# Antibody Fv edits against a DUF2958 domain-containing protein

The target was a DUF2958 domain-containing protein from Pseudomonadota.

Target sequence: MIDLASRSAGEDVNPYPLVELFTPNANATWLLAELDPGEPDRAFGLSDLGLGLPELGYVALSELRAIRGPLGLAVERDQHFIADRQLSAYADVAHDRRRIET

Starting Fv, with heavy and light chains each numbered sequentially: VH: EVQLVQSGAEVKKPGSSVKVSCKASGYNLDYYIIHWVRQAPGQSLEWIGYIYAVFDETDYNQKFKNRATLTVDNPTNTAYMELSSLRSEDTAFYYCVNRHFFLKYWGQGTLVTVSS VL: DIQLTQSPSTLSASVGDRVTITCRASESLSNNLSDSLTWFQQKPGKAPKLLMYAASNLASGVPSRFSGSGSGTEFTLTISSLQPDDFATYYCQQEYRGRWSFGQGTKVEVK

The predicted pose of the binder on its target:
Amino acid sequence: MIDLASRSAGEDVNPYPLVELFTPNANATWLLAELDPGEPDRAFGLSDLGLGLPELGYVALSELRAIRGPLGLAVERDQHFIADRQLSAYADVAHDRRRIET
Amino acid sequence: EVQLVQSGAEVKKPGSSVKVSCKASGYNLDYYIIHWVRQAPGQSLEWIGYIYAVFDETDYNQKFKNRATLTVDNPTNTAYMELSSLRSEDTAFYYCVNRHFFLKYWGQGTLVTVSS
Amino acid sequence: DIQLTQSPSTLSASVGDRVTITCRASESLSNNLSDSLTWFQQKPGKAPKLLMYAASNLASGVPSRFSGSGSGTEFTLTISSLQPDDFATYYCQQEYRGRWSFGQGTKVEVK
Repeated sequence: MIDLASRSAGEDVNPYPLVELFTPNANATWLLAELDPGEPDRAFGLSDLGLGLPELGYVALSELRAIRGPLGLAVERDQHFIADRQLSAYADVAHDRRRIET
Repeated sequence: EVQLVQSGAEVKKPGSSVKVSCKASGYNLDYYIIHWVRQAPGQSLEWIGYIYAVFDETDYNQKFKNRATLTVDNPTNTAYMELSSLRSEDTAFYYCVNRHFFLKYWGQGTLVTVSS
Repeated sequence: DIQLTQSPSTLSASVGDRVTITCRASESLSNNLSDSLTWFQQKPGKAPKLLMYAASNLASGVPSRFSGSGSGTEFTLTISSLQPDDFATYYCQQEYRGRWSFGQGTKVEVK
């Protein structure tokens, strides 16, 4: 995966998300692209914290693993998720709808 | 490593404008939401607004909506906050804040002093 | 917009004391990730430092004597045994739709 933080021209860096993560008892969802082998705790993706403002950016996987919801439940992976479009397309829809839709 | 470096302190007269810069290193500002926050000496934090450059989106605290303008200059990877019609109560430290998920990276702050 | 009110505004305490700070929101935060309430610590002349996120999640590098709890409209930050480094001002924050609000702050000072 190309490090988007080091690039100014977004068209060359538009991965498909590989993983969907979510909180089972809250409104949070993440669509993450594959990790750079040199930066194993960091993934670029689309984050929706249930706050009405989905965000592109880097996510620390260690912070995701530490999250616990009100019932103490951890973030889970959607085993059935298969991306049908590039991350930018998911981001465009999410920005318009104020939430990630898969 | 994410770093936000702001422009230096400014002294301004009432009625003028100030433009504070916030230069990022380590990532492209276009893809990240940049917030601006101020704090008058001895007072609480006050949100000014945000800019999300990739979507050409800004939103402002109602208090500042007619006086504040947020921009990002992509070639220099620098965010700007401009505040017009300055008053003495605008004397404060102004911070840019980058939100990376739950992480909030703060610039070092810029003191703007408004006095005659 | 959502208003946040902290209590107390000022708190005098000694090293070793248990300290509790309350933040109340004008609207429920329950439909957000872990009631997305954030806590910051600020010392004079410095930018705020993240302590807690999503109400009860401890930020990296923050001592375990800090804990957060609450849901809906009422949240607490607790310091189980106050240390000299903990004399500071504490703020709560919310982020609904990217529109930030901060509590007015709670100054924890030497008794």

Every structure and binding outcome below was a prediction from a modeled interface, and none was measured.

## Light-chain contacts and the tip of CDR-H2

Design 1 made three light-chain edits: S to Y at position 34, Y to W at 53 and G to I at 98. Light S34 had hydrogen-bonded to the backbone of target R68. Light Y53 had only grazed target E63, A66 and I67, and light G98 target L51 and L53. With these edits, predicted binding suffered badly, and the starting Fv remained the parent. No reliable pose emerged. All three replacements were bulkier, so crowding was plausible, but none could be singled out.

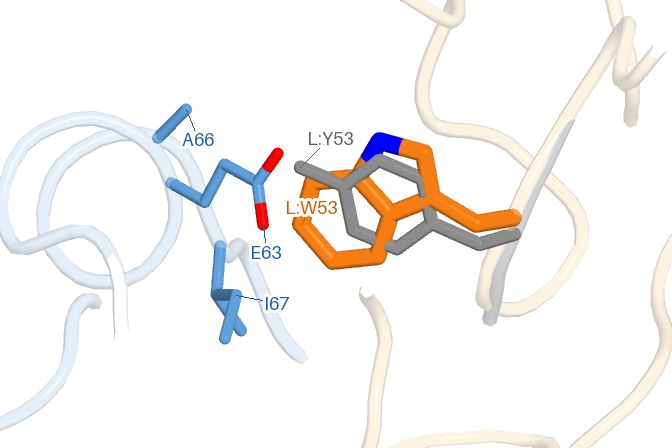
Y to W at light position 53, overlaid on the parent's pose, with the old side chain gray, the new one orange and target E63, A66 and I67 blue. Dashes in these pictures mark polar contacts in a single prediction; some don't hold up in repeat predictions, and the text doesn't count them.

Design 2 changed F to H at heavy position 55, where phenylalanine had rested against A91 and H95 of a target helix. What followed was a large predicted impairment, and the edit was dropped. The antibody could not be placed with confidence. Histidine's smaller, more polar ring may have covered the helix less well.

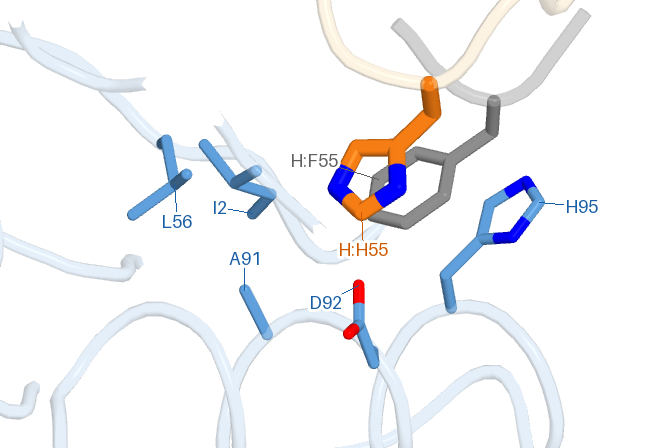
F to H at heavy position 55, with target I2, L56, A91, D92 and H95.

## Around the target strand from E55 to V59

Design 3 combined Y to Q at heavy position 32, I to P at heavy 33 and F to Y at heavy 101. Heavy Y32 had touched target G57, and heavy I33 target L53 and E55. Heavy F101 had sat among target W30, L49, V59, L64 and I67. Given these edits, the antibody was expected to bind far worse, so the parent stood. Without a dependable pose, the loss could not be traced to particular contacts.

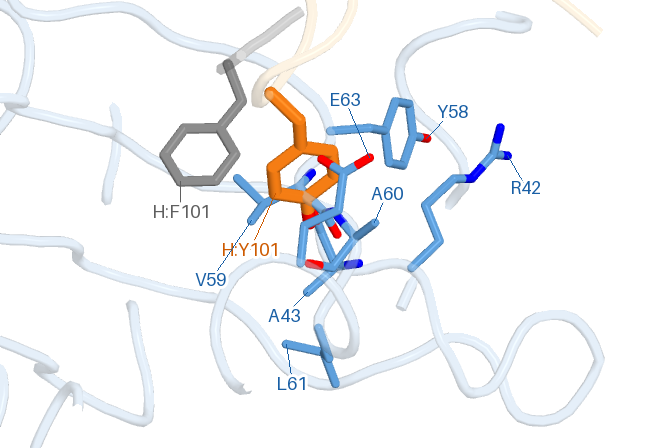
F to Y at heavy position 101, overlaid on the parent's pose, with target Y58, V59, A60 and E63.

Design 4 changed Y to V at heavy position 52, Y to G at light 53 and N to G at light 57. Heavy Y52 had lain against target E55 and hydrogen-bonded to the L56 backbone. Light N57 had bonded to the backbone of target R68, while light Y53 skimmed target E63, A66 and I67. Adding these edits was predicted to make binding much weaker, and none was kept. The pose was unresolved. Neither valine nor glycine offered a side-chain hydrogen bond, which may have contributed.

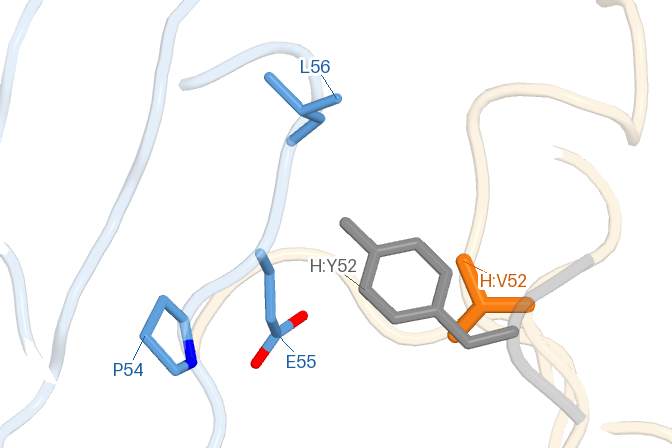
Y to V at heavy position 52, overlaid on the parent's pose, with target P54, E55 and L56.

Design 5 isolated I to P at heavy position 33, whose side chain had covered target L53 and E55. On this edit alone, modeled binding suffered severely, and the parent was retained. No trustworthy pose was found. Proline probably reduced the packing and, lacking a backbone NH, may have distorted CDR-H1. This edit could have accounted for the loss in design 3 by itself.

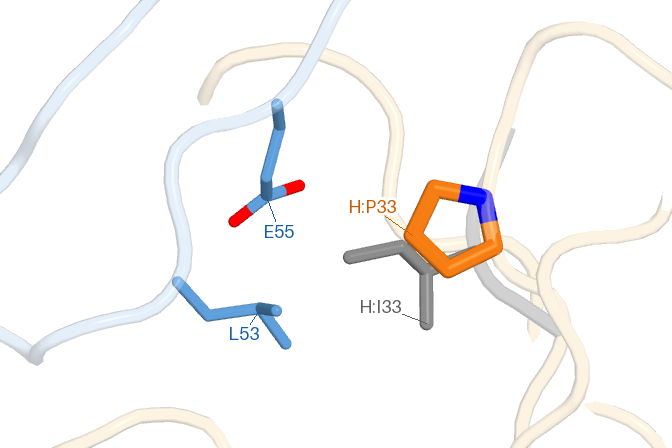
I to P at heavy position 33, overlaid on the parent's pose, with target L53 and E55.

Design 6 changed Y to Q at heavy position 31, where tyrosine had made only glancing contact with target L56. The computed result was a major impairment, and the edit was discarded. The variant had no reliable pose, and the slight original contact did not explain so large a loss.

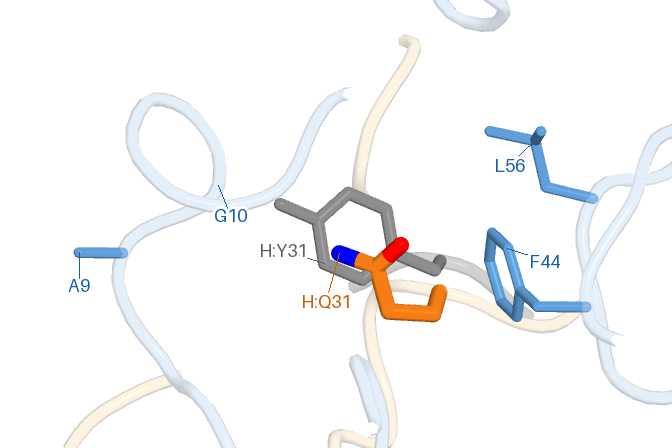
Y to Q at heavy position 31, overlaid on the parent's pose, with target A9, G10, F44 and L56.

Design 7 changed Y to V at heavy position 32, F to G at heavy 101 and G to E at light 98. Heavy Y32 had covered target G57, heavy F101 had occupied the pocket at target W30, and light G98 had brushed target L51 and L53. So edited, the antibody was predicted to bind far worse and was set aside. Its placement was uncertain. Glycine may have emptied the pocket and loosened CDR-H3, although its effect was not isolated.

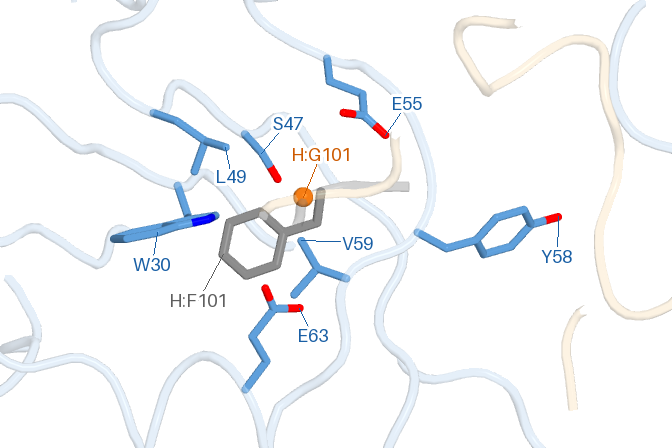
F to G at heavy position 101, with target W30, S47, L49 and V59.

Design 8 changed Y to K at heavy position 31, Y to I at heavy 52 and L to F at light 33. Heavy Y31 had grazed target L56, and heavy Y52 had engaged target E55 and the L56 backbone. Light L33 had nestled against target T23, A28, W30 and L49, sharing a backbone hydrogen bond with the last. These edits were expected to make binding much weaker, and the parent stayed. No credible pose resulted. Both tyrosines had also been replaced in earlier losses, so the light-chain edit was not necessarily responsible.

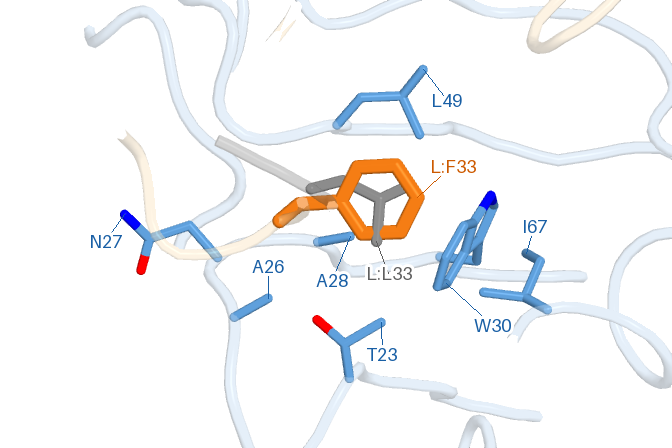
L to F at light position 33, with target T23, A28, W30 and L49.

## CDR-H3 and the pocket at target W30

Design 9 changed Y to N at heavy position 32, F to Y at heavy 101 and L to G at light 33. Heavy Y32 had touched target G57, while heavy F101 and light L33 had both contacted target W30 and L49. For this combination, predicted binding was essentially unaffected, and the parent was kept.

The pose shifted. Heavy Y101 lay against target V59 and E63 and hydrogen-bonded to the A60 backbone, while heavy N32 made little contact and light G33 none that persisted. New bonds to the backbones of target R42 and P54 may have offset lost light-chain contacts with target R68 and L51.

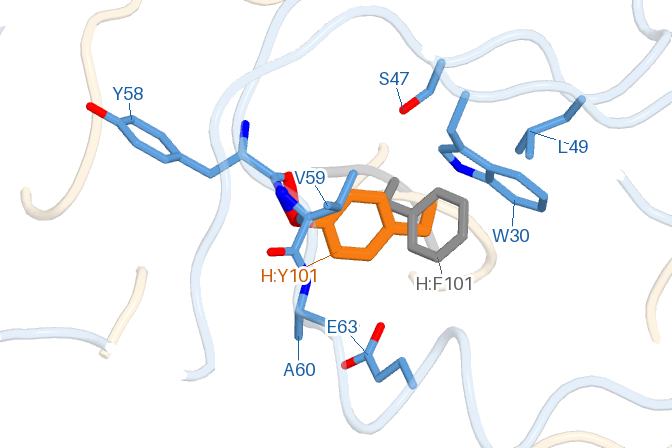
F to Y at heavy position 101, with target W30, V59, A60 and E63.

Design 10 changed F to D at heavy position 101, removing the ring from among target W30, L49, V59, L64 and I67. What followed was a predicted enhancement, and this design became the parent.

Heavy D101 hydrogen-bonded to target W30 and S47 and still touched V59. Heavy Y31 gained packing against target L56, as did heavy F55 against target D92. The largely hydrophobic pocket thus held polar partners that phenylalanine could not hydrogen-bond with. Satisfying them apparently outweighed both the nearby negative charge of target E55 and the packing that light L33 lost with target A28, W30 and L49.

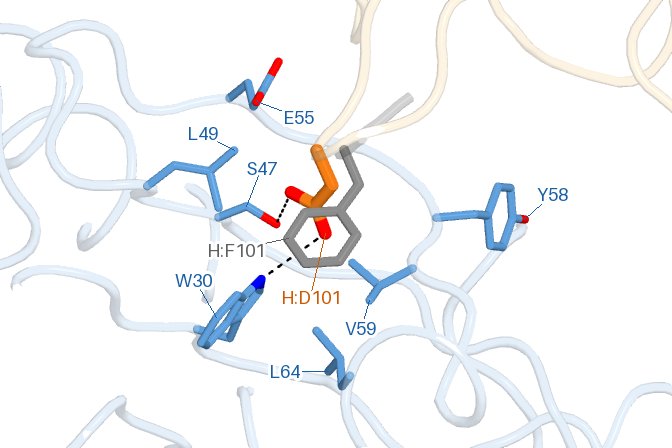
F to D at heavy position 101, with target W30, S47, E55 and V59.

## CDR-H2 and the surrounding loops

Design 11 changed F to Y at heavy position 55, L to F at heavy 103 and D to N at light 35. Heavy F55 had contacted target A91, D92 and H95, and heavy L103 target E63. Light D35 had scarcely reached target P70. Given these edits, the antibody was expected to bind better, and all three passed into the new parent.

Heavy Y55 packed against target I2, D92 and H95 and hydrogen-bonded to the D92 side chain and the A91 and D92 backbones. Heavy F103 stayed on target E63, and light N35 grazed target A26. Elsewhere, heavy D30 gained a salt bridge to target R7, and heavy Y105 a hydrogen bond to target E63. The added hydroxyl was a plausible contributor, but no variant separated the three edits.

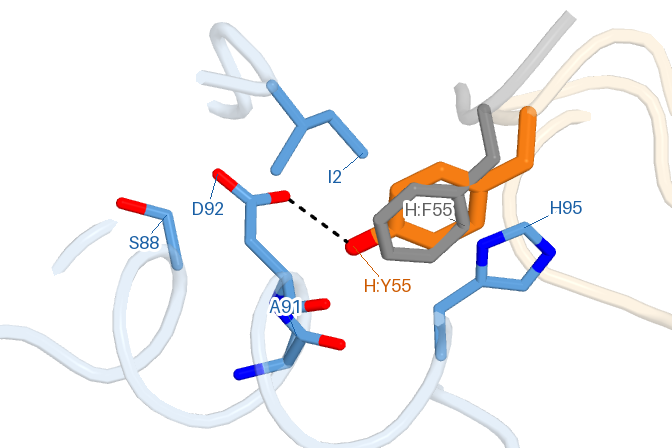
F to Y at heavy position 55, with target I2, A91, D92 and H95.

Design 12 changed E to A at heavy position 57. The glutamate had packed against and hydrogen-bonded to target H95 and formed a salt bridge with target R98. Adding this edit made little difference to predicted binding, and it was not adopted. Alanine hardly reached target H95, and heavy Y52 also lost its packing there. The glutamate's polar contacts may only have repaid the cost of shedding water.

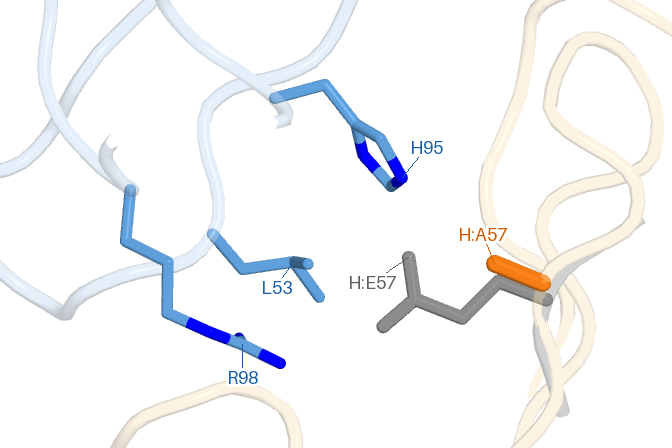
E to A at heavy position 57, with target L53, H95 and R98.

Design 13 changed V to P at heavy position 54, R to Y at heavy 99 and N to T at light 32. Heavy V54 had touched target I2 and R7, and heavy R99 had formed a salt bridge with target E55. Light N32 had contacted target N27 and hydrogen-bonded to the G50 backbone. With this set, modeled binding suffered, and the parent stood.

Heavy P54 retained only target I2, heavy Y99 made marginal contacts, and light T32 moved onto target L51. Losing the salt bridge may have mattered, especially with acidic heavy D101 near target E55, but the other edits could have shared the cost.

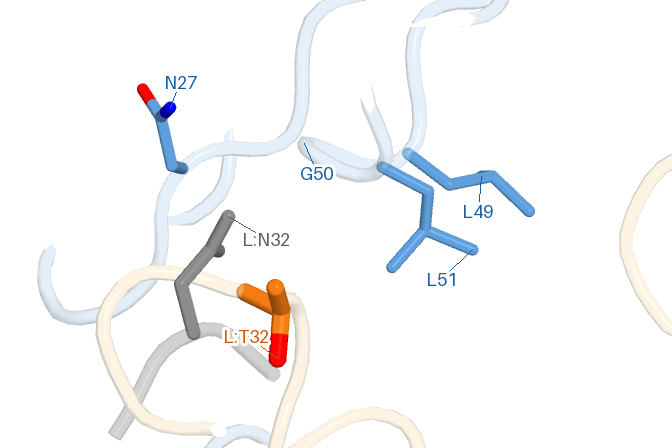
N to T at light position 32, with target N27, L49, G50 and L51.

Design 14 changed V to L at heavy position 54, beside target I2 and R7. No net effect on binding was predicted, so valine stayed. Leucine kept both contacts and reached target L56, but heavy Y31 lost its packing there, suggesting that one contact had replaced another.

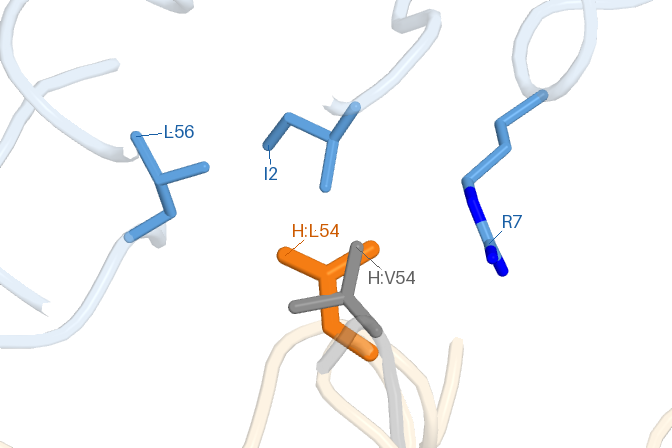
V to L at heavy position 54, with target I2, R7 and L56.

Design 15 changed Y to W at heavy position 50, where tyrosine had leaned on target L53. Given this edit, the antibody was expected to bind worse, and tyrosine was retained. Tryptophan still touched target L53, but light Y96 and R97 lost packing against target L51 and G52, respectively. The larger ring may have disturbed neighboring CDR-L3 more than contacts gained elsewhere could repay.

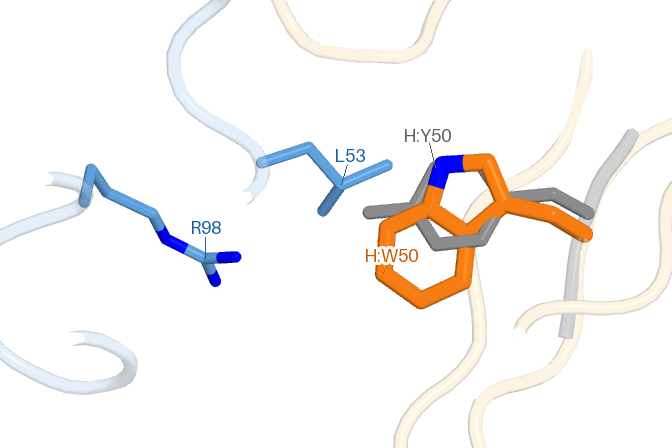
Y to W at heavy position 50, with target L53 and R98.

## The whole interface

Design 11 was the best overall, with better predicted binding than the start and a moderately confident interface. It carried F to D at heavy position 101, F to Y at heavy 55, L to F at heavy 103 and D to N at light 35.

Final Fv: VH: EVQLVQSGAEVKKPGSSVKVSCKASGYNLDYYIIHWVRQAPGQSLEWIGYIYAVYDETDYNQKFKNRATLTVDNPTNTAYMELSSLRSEDTAFYYCVNRHDFFKYWGQGTLVTVSS VL: DIQLTQSPSTLSASVGDRVTITCRASESLSNNLSNSLTWFQQKPGKAPKLLMYAASNLASGVPSRFSGSGSGTEFTLTISSLQPDDFATYYCQQEYRGRWSFGQGTKVEVK

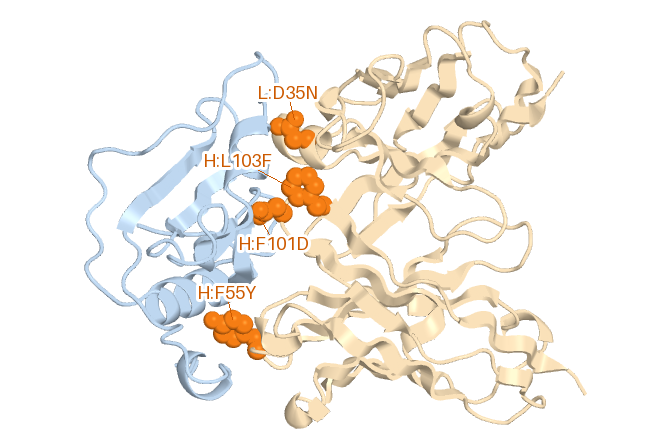
The final complex, with the target pale blue, the antibody pale orange and side chains that differ from the start as orange spheres.

The predictions favored a short hydrogen-bond acceptor, aspartate, at heavy 101 facing target W30 and S47. As part of a combined change, they also favored tyrosine at heavy 55 for both packing and hydrogen bonds at target A91 to H95. They supported keeping tyrosine at heavy 31, which in the final model engaged target L4, R7, F44 and L56, and keeping heavy I33 and Y50 against target L53. Support for heavy Y52 on the target backbone and a positive heavy R99 opposite target E55 came only from combined edits.

Leucine at heavy 54 and alanine at heavy 57 were tolerated without predicted gain. The clearest choices to avoid, according to the predictions, were glutamine at heavy 31, proline at heavy 33, histidine at heavy 55 and, less severely, tryptophan at heavy 50.